# Fitting a minibinder to the strands of a YtkA-like domain

The target was a YtkA-like domain-containing protein from Acidobacteriota, or possibly one domain of it. The site consisted mostly of β-strands and their neighboring loops, and the binder was a 73-residue miniprotein.

Target sequence: MLIGPAGLLCAAQTQSDQQMASPHSGTAPSQKVPVIDGAAGPCSLELTVTTSDAKPVYAATIKVHVTYGFAGIRKLDLEAGTNADGKVKFIGLPSRVHRPPLEFQASKDQWVGTAAYNPDAECHARHDIMLQLPKPPVSK

Starting binder: DDEIDVIIEVLDSEDERVRVRFRLRNYRRRRRVYAYRRGNIVYVRYRDSRGRWRTRRVTIYPGQPLTFRIRIR

Predicted structure:
Amino acid sequence: MLIGPAGLLCAAQTQSDQQMASPHSGTAPSQKVPVIDGAAGPCSLELTVTTSDAKPVYAATIKVHVTYGFAGIRKLDLEAGTNADGKVKFIGLPSRVHRPPLEFQASKDQWVGTAAYNPDAECHARHDIMLQLPKPPVSK
Amino acid sequence: DDEIDVIIEVLDSEDERVRVRFRLRNYRRRRRVYAYRRGNIVYVRYRDSRGRWRTRRVTIYPGQPLTFRIRIR
Repeated sequence: MLIGPAGLLCAAQTQSDQQMASPHSGTAPSQKVPVIDGAAGPCSLELTVTTSDAKPVYAATIKVHVTYGFAGIRKLDLEAGTNADGKVKFIGLPSRVHRPPLEFQASKDQWVGTAAYNPDAECHARHDIMLQLPKPPVSK
Repeated sequence: DDEIDVIIEVLDSEDERVRVRFRLRNYRRRRRVYAYRRGNIVYVRYRDSRGRWRTRRVTIYPGQPLTFRIRIR
């Protein structure tokens, strides 16, 4: 009874090729997430940027303006790009900001999206941003 | 006030090339900013107005070009 099902051990033995085939090509779930450190506090936000179809967006630009410190005297602007999984992590965000929330603005070409983040409410968070086409300007 | 503007460009190269540019405004001549790389981390170090060394970091991964910017005012 050598019906190919018992030979499935051979198919199971080929599993090693999957591990060797593409550890670096992004077929593995462990895509490294770029990290930018604002060095302004202990809080962090991981962003995932997608299309309306939930597809990740490589090299979306994320911008945030951070005002913190006494009376908002300290200012920090950060920009970062997303990886092939649409991800980037901001660390070193202040636990208290002047006039929360922090507004993270994402863009790729004409597509835009935003996320609001309040480190006072959740110091370590993850948010998604869906990019959409903006409405055309009415006058100008 | 003082402004430090740092642009970090990860270039598409197997050599993992990174270009760092600095723009300084109202920065006293004796205060310094510089960057260096160790593995996947680009360190930006600068001396603040009170004379203390500060560090900012960007963790990068080669292969696909990305740009990062840190502006301190």

Every structure and outcome here was computed, and none was confirmed by experiment.

In the starting model, the binder's fifth strand paired with target Val35 and Asp37, while its sixth ran along target Lys75 to Gly81. Each trial made its swaps on the template, meaning the best design so far.

## The binder's third strand

The R37L mutation was predicted to boost affinity for the target. Neither arginine nor leucine at binder position 37 made steady contact, so the interface offered no explanation. Leu37 was carried into the template.

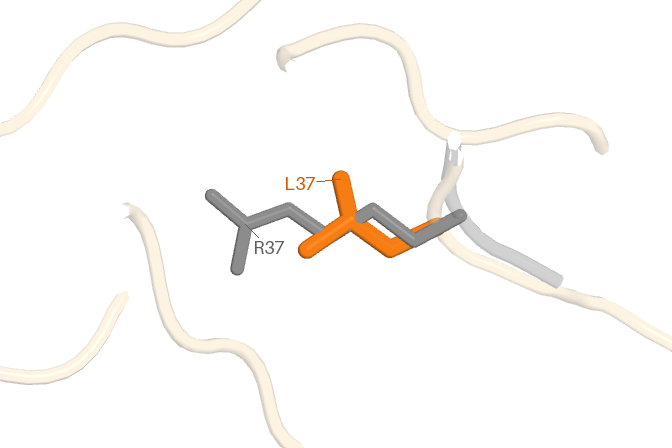
R37L, with no target residue near enough to draw; close-ups show old side chains in gray, new ones in orange and target residues in blue. Each close-up shows one of several predicted models, with close polar atoms joined by dashes; some don't hold up in repeat predictions, and the text doesn't count them.

## Along the fifth and sixth strands

The V58L and L66R variant was built from that template and came out as a far weaker predicted binder. Binder Val58 had rested on target Ile36, and binder Leu66 on target Tyr58, Ala59, Gly81 and Thr82. The variant could not be placed reliably. A charge on that largely nonpolar patch may have been costly, but so may the extra bulk at 58.

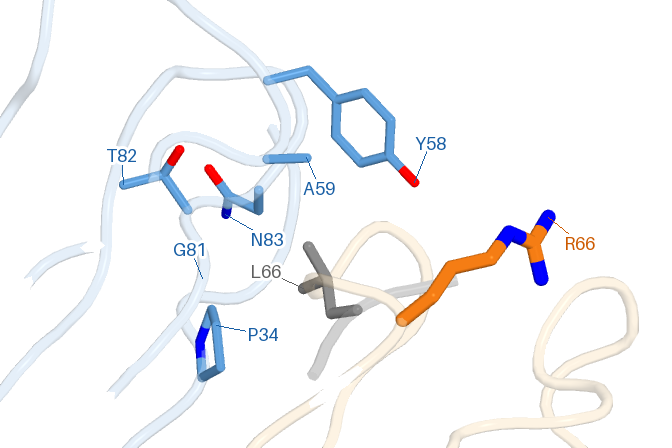
L66R laid onto the earlier pose, beside target Tyr58, Ala59, Gly81 and Thr82.

L66T alone appeared highly detrimental to predicted binding. Threonine hydrogen-bonded to the backbone of target Gly81 and touched that residue, but gave up leucine's other partners. The binder shifted, and its Arg69 lost a salt bridge to target Glu79. A new hydrogen bond apparently could not replace leucine's nonpolar reach.

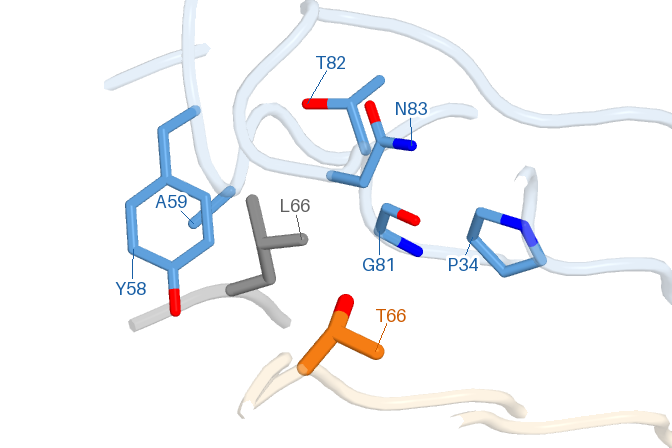
L66T with target Tyr58, Ala59, Gly81 and Thr82.

If I72W was introduced, binding was expected to weaken sharply. Binder Ile72 had only grazed target Lys75 and Leu76, whereas tryptophan settled against Leu76. But the binder moved, its Pro65 and Leu66 let go of target Tyr58, and the Arg69 salt bridge broke. The large ring may have gained local contact at the expense of the strand's overall fit.

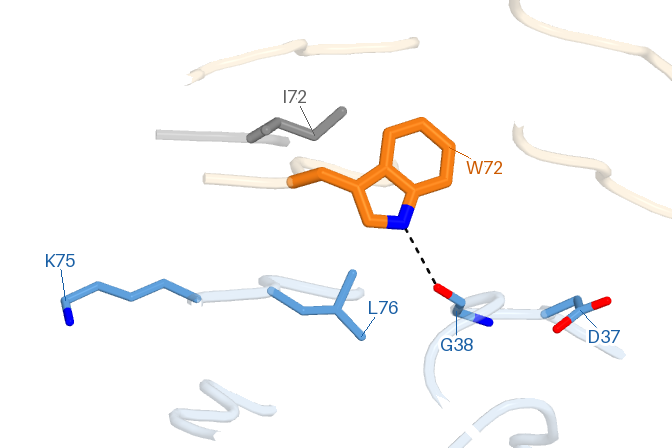
I72W near target Lys75 and Leu76, with the old binder laid onto the new pose.

Under R71W and I72V, predicted affinity moved steeply downward. Binder Trp71 kept arginine's backbone hydrogen bond to target Asp77 and lay against it, while Val72 had no steady contact and the pose shifted. Removing a positive charge beside an aspartate could have hurt, though neither swap was tested alone.

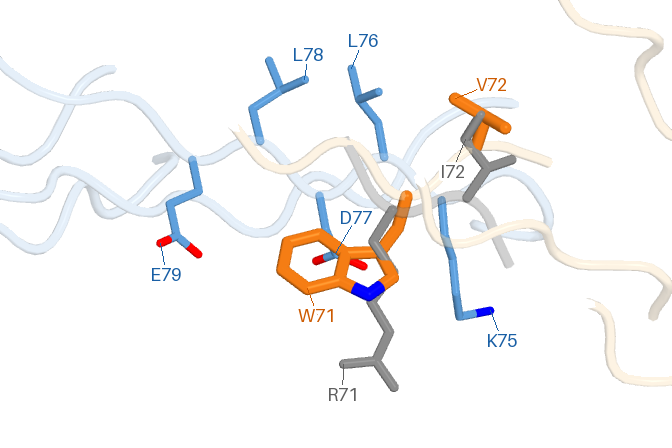
R71W and I72V along target Lys75 to Glu79.

Together, the L66Y and I72M mutations severely compromised modelled affinity. Binder Met72 brushed the target as lightly as isoleucine had, and Tyr66 retained only Gly81 of leucine's partners. The binder shifted, losing backbone hydrogen bonds to target Tyr58 and Gly81 and the Glu79 salt bridge. A poorly fitting ring at 66 was plausible, but methionine could have contributed.

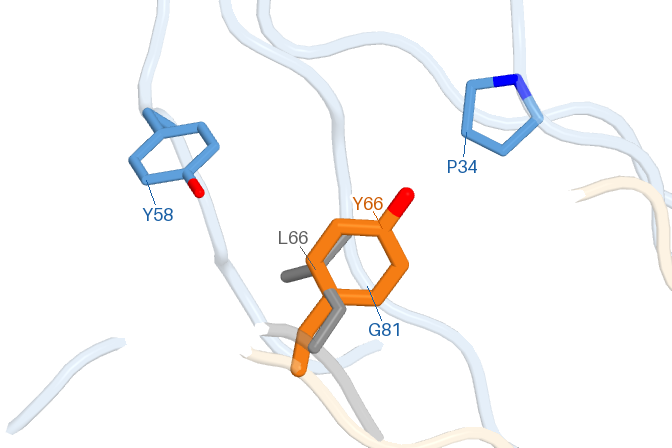
L66Y near target Pro34, Tyr58 and Gly81, with the old binder laid onto the new pose.

The T67L and R73N variant was predicted to be much weaker than the template. Binder Leu67 kept threonine's backbone bond to target Gly81 and leaned on Glu79. Binder Asn73 touched target Lys75 but lacked arginine's salt bridge to Asp77. The pose shifted, and both the Glu79 salt bridge and the Tyr58 hydrogen bond disappeared. The cost could not be assigned to either swap.

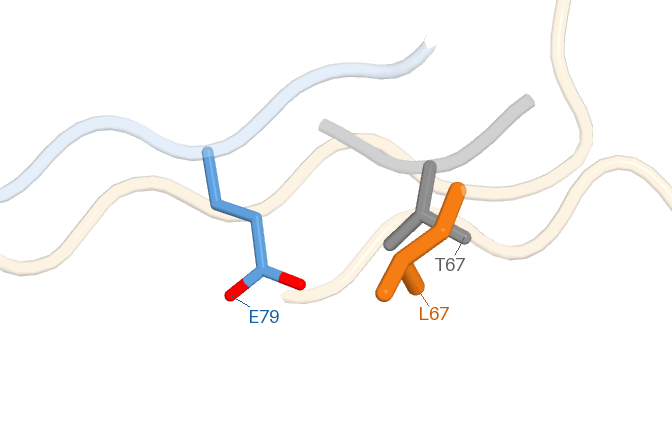
T67L beside target Glu79, with the old binder laid onto the new pose.

L66E appeared very damaging to predicted binding, and no trustworthy pose emerged. Glutamate would pay heavily to shed water in leucine's place against target Tyr58 and Ala59. Like L66T, this single swap suggested a need for a nonpolar side chain there.

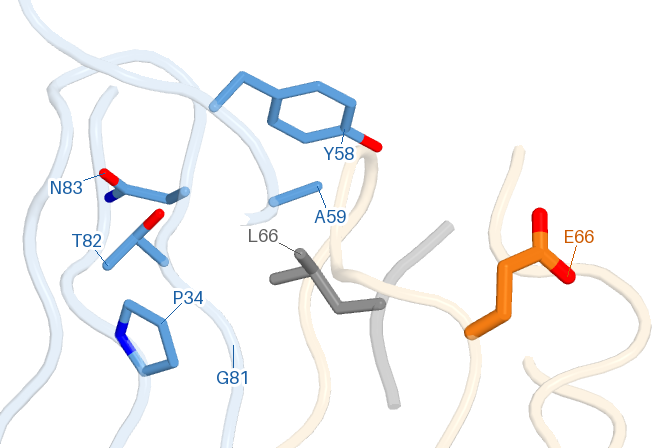
L66E with target Tyr58, Ala59, Gly81 and Thr82.

With R57Y and R69Q introduced, binding was expected to weaken greatly. Binder Arg57 had paired with the backbone of target Asp37, and Arg69 had held Glu79 through both backbone and salt bridge. The variant's position was too uncertain to read contacts from. Removing positive charge opposite both acidic residues may have been too much.

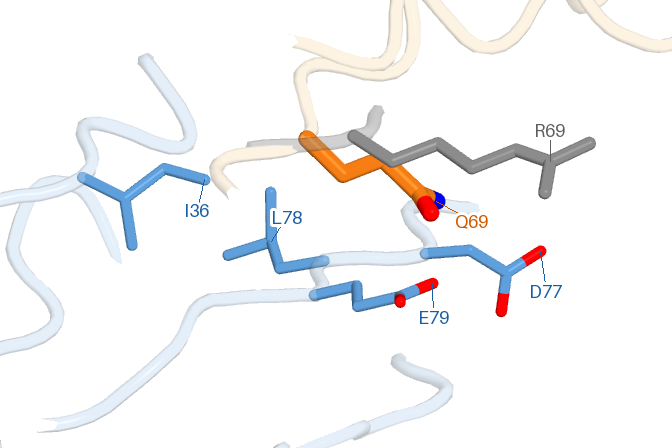
R69Q near target Asp77, Leu78 and Glu79.

## Around target Gly38 and the binder's body

Under R28N and R56M, predicted affinity moved upward. Binder position 28 had no steady contact before or after. Binder Arg56 had touched target Gly38 and Ala39 and hydrogen-bonded to the Gly38 backbone; methionine instead lay against Gly38 and Leu76. Its flexible, nonpolar chain may have suited that leucine, though the credit could not be divided. The pose shifted and the Arg69 salt bridge was lost, so that bridge was apparently dispensable. Both swaps joined the template.

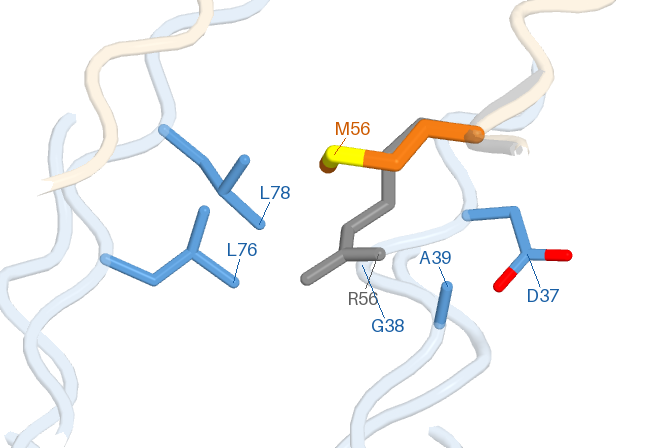
R56M near target Gly38, Ala39 and Leu76, with the old binder laid onto the new pose.

The L24W mutation left predicted affinity about the same. Neither residue at binder position 24 touched the target steadily. The pose shifted and the Arg69 salt bridge returned, with no evident benefit. The template kept leucine.

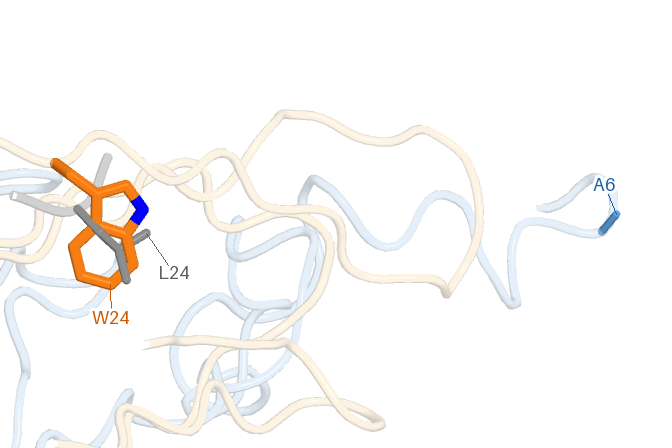
L24W with target Ala6.

## Target Pro34, Ile36 and the nearby loops

The V58A and F68Q variant was a far weaker predicted binder and had no dependable placement. Binder Val58 had covered target Ile36, and Phe68 had lain against target Pro34 and Ala80. Shrinking one and making the other polar probably stripped nonpolar contact from the middle of the interface.

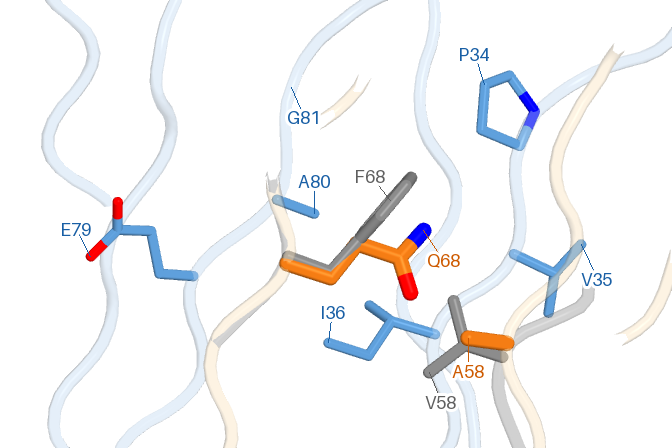
F68Q and V58A near target Pro34, Ile36 and Ala80.

N26R with G63N appeared beneficial to predicted binding. Neither binder position made steady contact before or after, leaving the gain unexplained. Both swaps were carried forward.

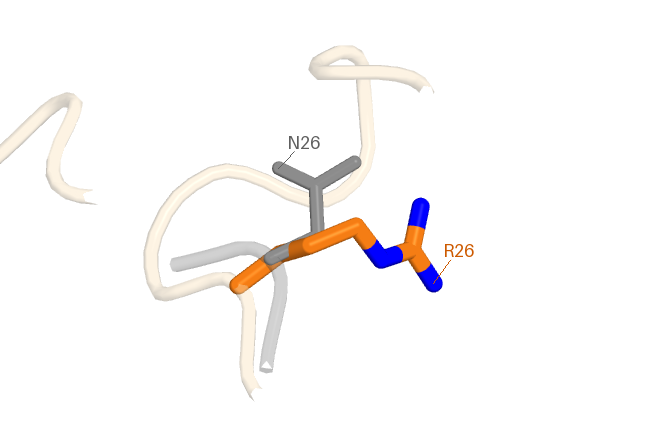
N26R, with no target residue near enough to draw.

If Y61R and R73W were introduced, binding was expected to fall sharply. Binder Arg61 kept tyrosine's contacts with target Lys32, Val33 and Pro34, adding a hydrogen bond to the Val33 backbone. Binder Trp73 lay against target His65, Lys75 and Asp77, without arginine's salt bridge. Meanwhile the binder shifted, losing its hold on target Tyr58 and the hydrogen bond from its Gln64 to target Lys32. Those losses may have outweighed the local gains.

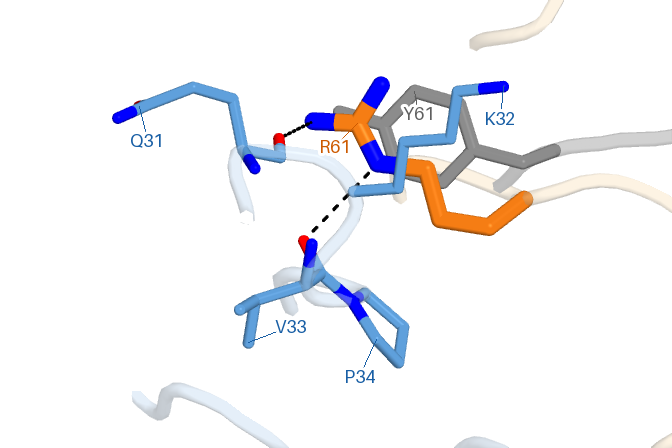
Y61R beside target Gln31, Lys32, Val33 and Pro34.

## The ends of the sixth strand

Under R73F, predicted affinity hardly moved. Binder Phe73 preserved the backbone bond to target Lys75 and lay across Lys75, Leu76 and Asp77, while the Arg69 salt bridge reappeared. These gains perhaps offset the lost Asp77 salt bridge and Gln64 hydrogen bond. The template retained arginine.

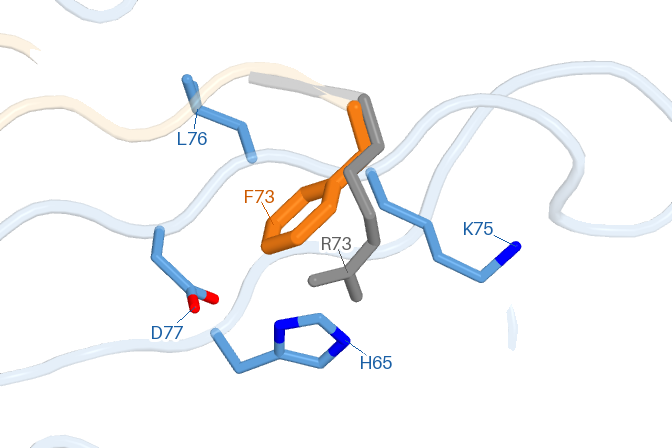
R73F with target His65, Lys75, Leu76 and Asp77.

The R54E and F68L mutations drastically compromised predicted affinity, leaving no reliable pose. Binder Arg54 had sat near target Arg74, so glutamate might have relieved repulsion. Leucine at binder position 68, however, removed the ring covering target Pro34 and Ala80. Both variants lacking Phe68 fared badly, hinting that the ring mattered, but each carried another swap.

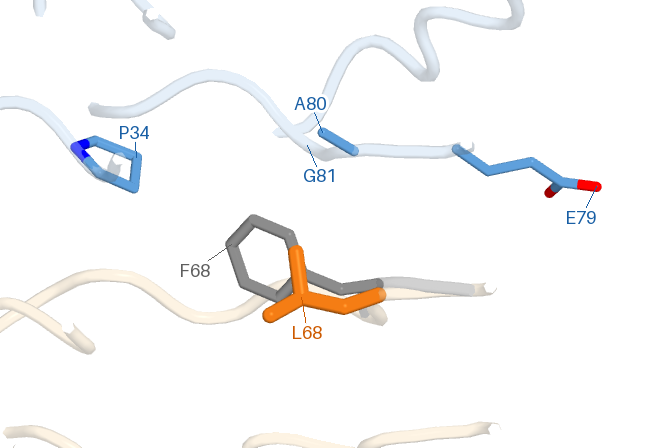
F68L laid onto the earlier pose, near target Pro34 and Ala80.

The P65I variant was predicted to be neither clearly stronger nor weaker than the template. Despite a shift in pose, binder Ile65 kept proline's hydrogen bond to target Tyr58. That bond used the binder's backbone, which probably explained the tolerance. Proline stayed.

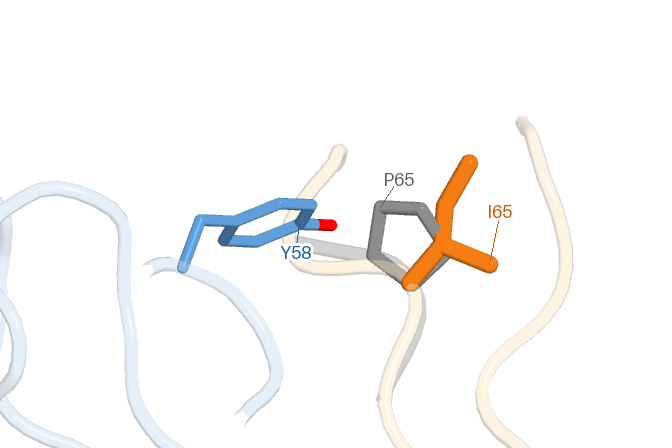
P65I beside target Tyr58, with the old binder laid onto the new pose.

## What this target wants

The best design combined N26R, R28N, R37L, R56M and G63N. It was predicted to bind far better than the start, with a confidently modelled interface.

Final binder: DDEIDVIIEVLDSEDERVRVRFRLRRYNRRRRVYAYLRGNIVYVRYRDSRGRWRTMRVTIYPNQPLTFRIRIR

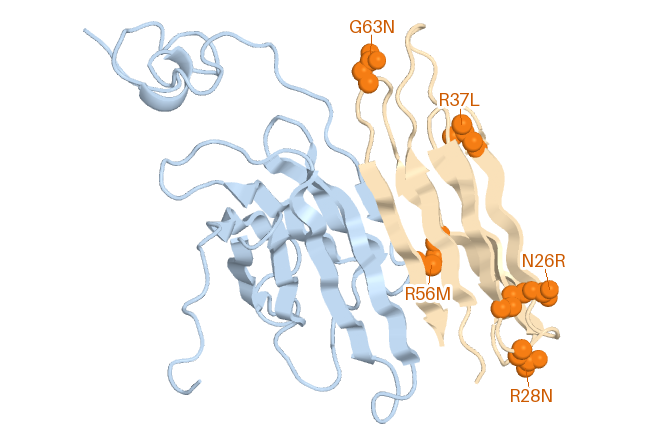
The final complex, with the target in pale blue, the binder in pale orange and the changed side chains as orange spheres.

The predictions favored a binder that paired backbones along both sides of the site: binder positions 57 and 59 with target Asp37 and Val35, and 67, 69, 71 and 73 with target Gly81, Glu79, Asp77 and Lys75.

They also favored well-fitted nonpolar side chains. The clearest case was binder Leu66, against target Tyr58, Ala59, Gly81 and Thr82. Less directly supported were binder Phe68 on target Pro34 and Ala80, Val58 on Ile36, Tyr61 on Lys32 to Pro34, and Met56 on Gly38 and Leu76. Binder Ile70, against target Ile36 and Leu78, was never varied.

Arginines opposite the target's acidic residues seemed worth keeping, although no single salt bridge looked essential. Binder position 73 also accepted phenylalanine, and 65 accepted isoleucine. The predictions argued against polar or charged residues at 66, tryptophan at 72, and new local contacts that came with a loss of hold on target Tyr58.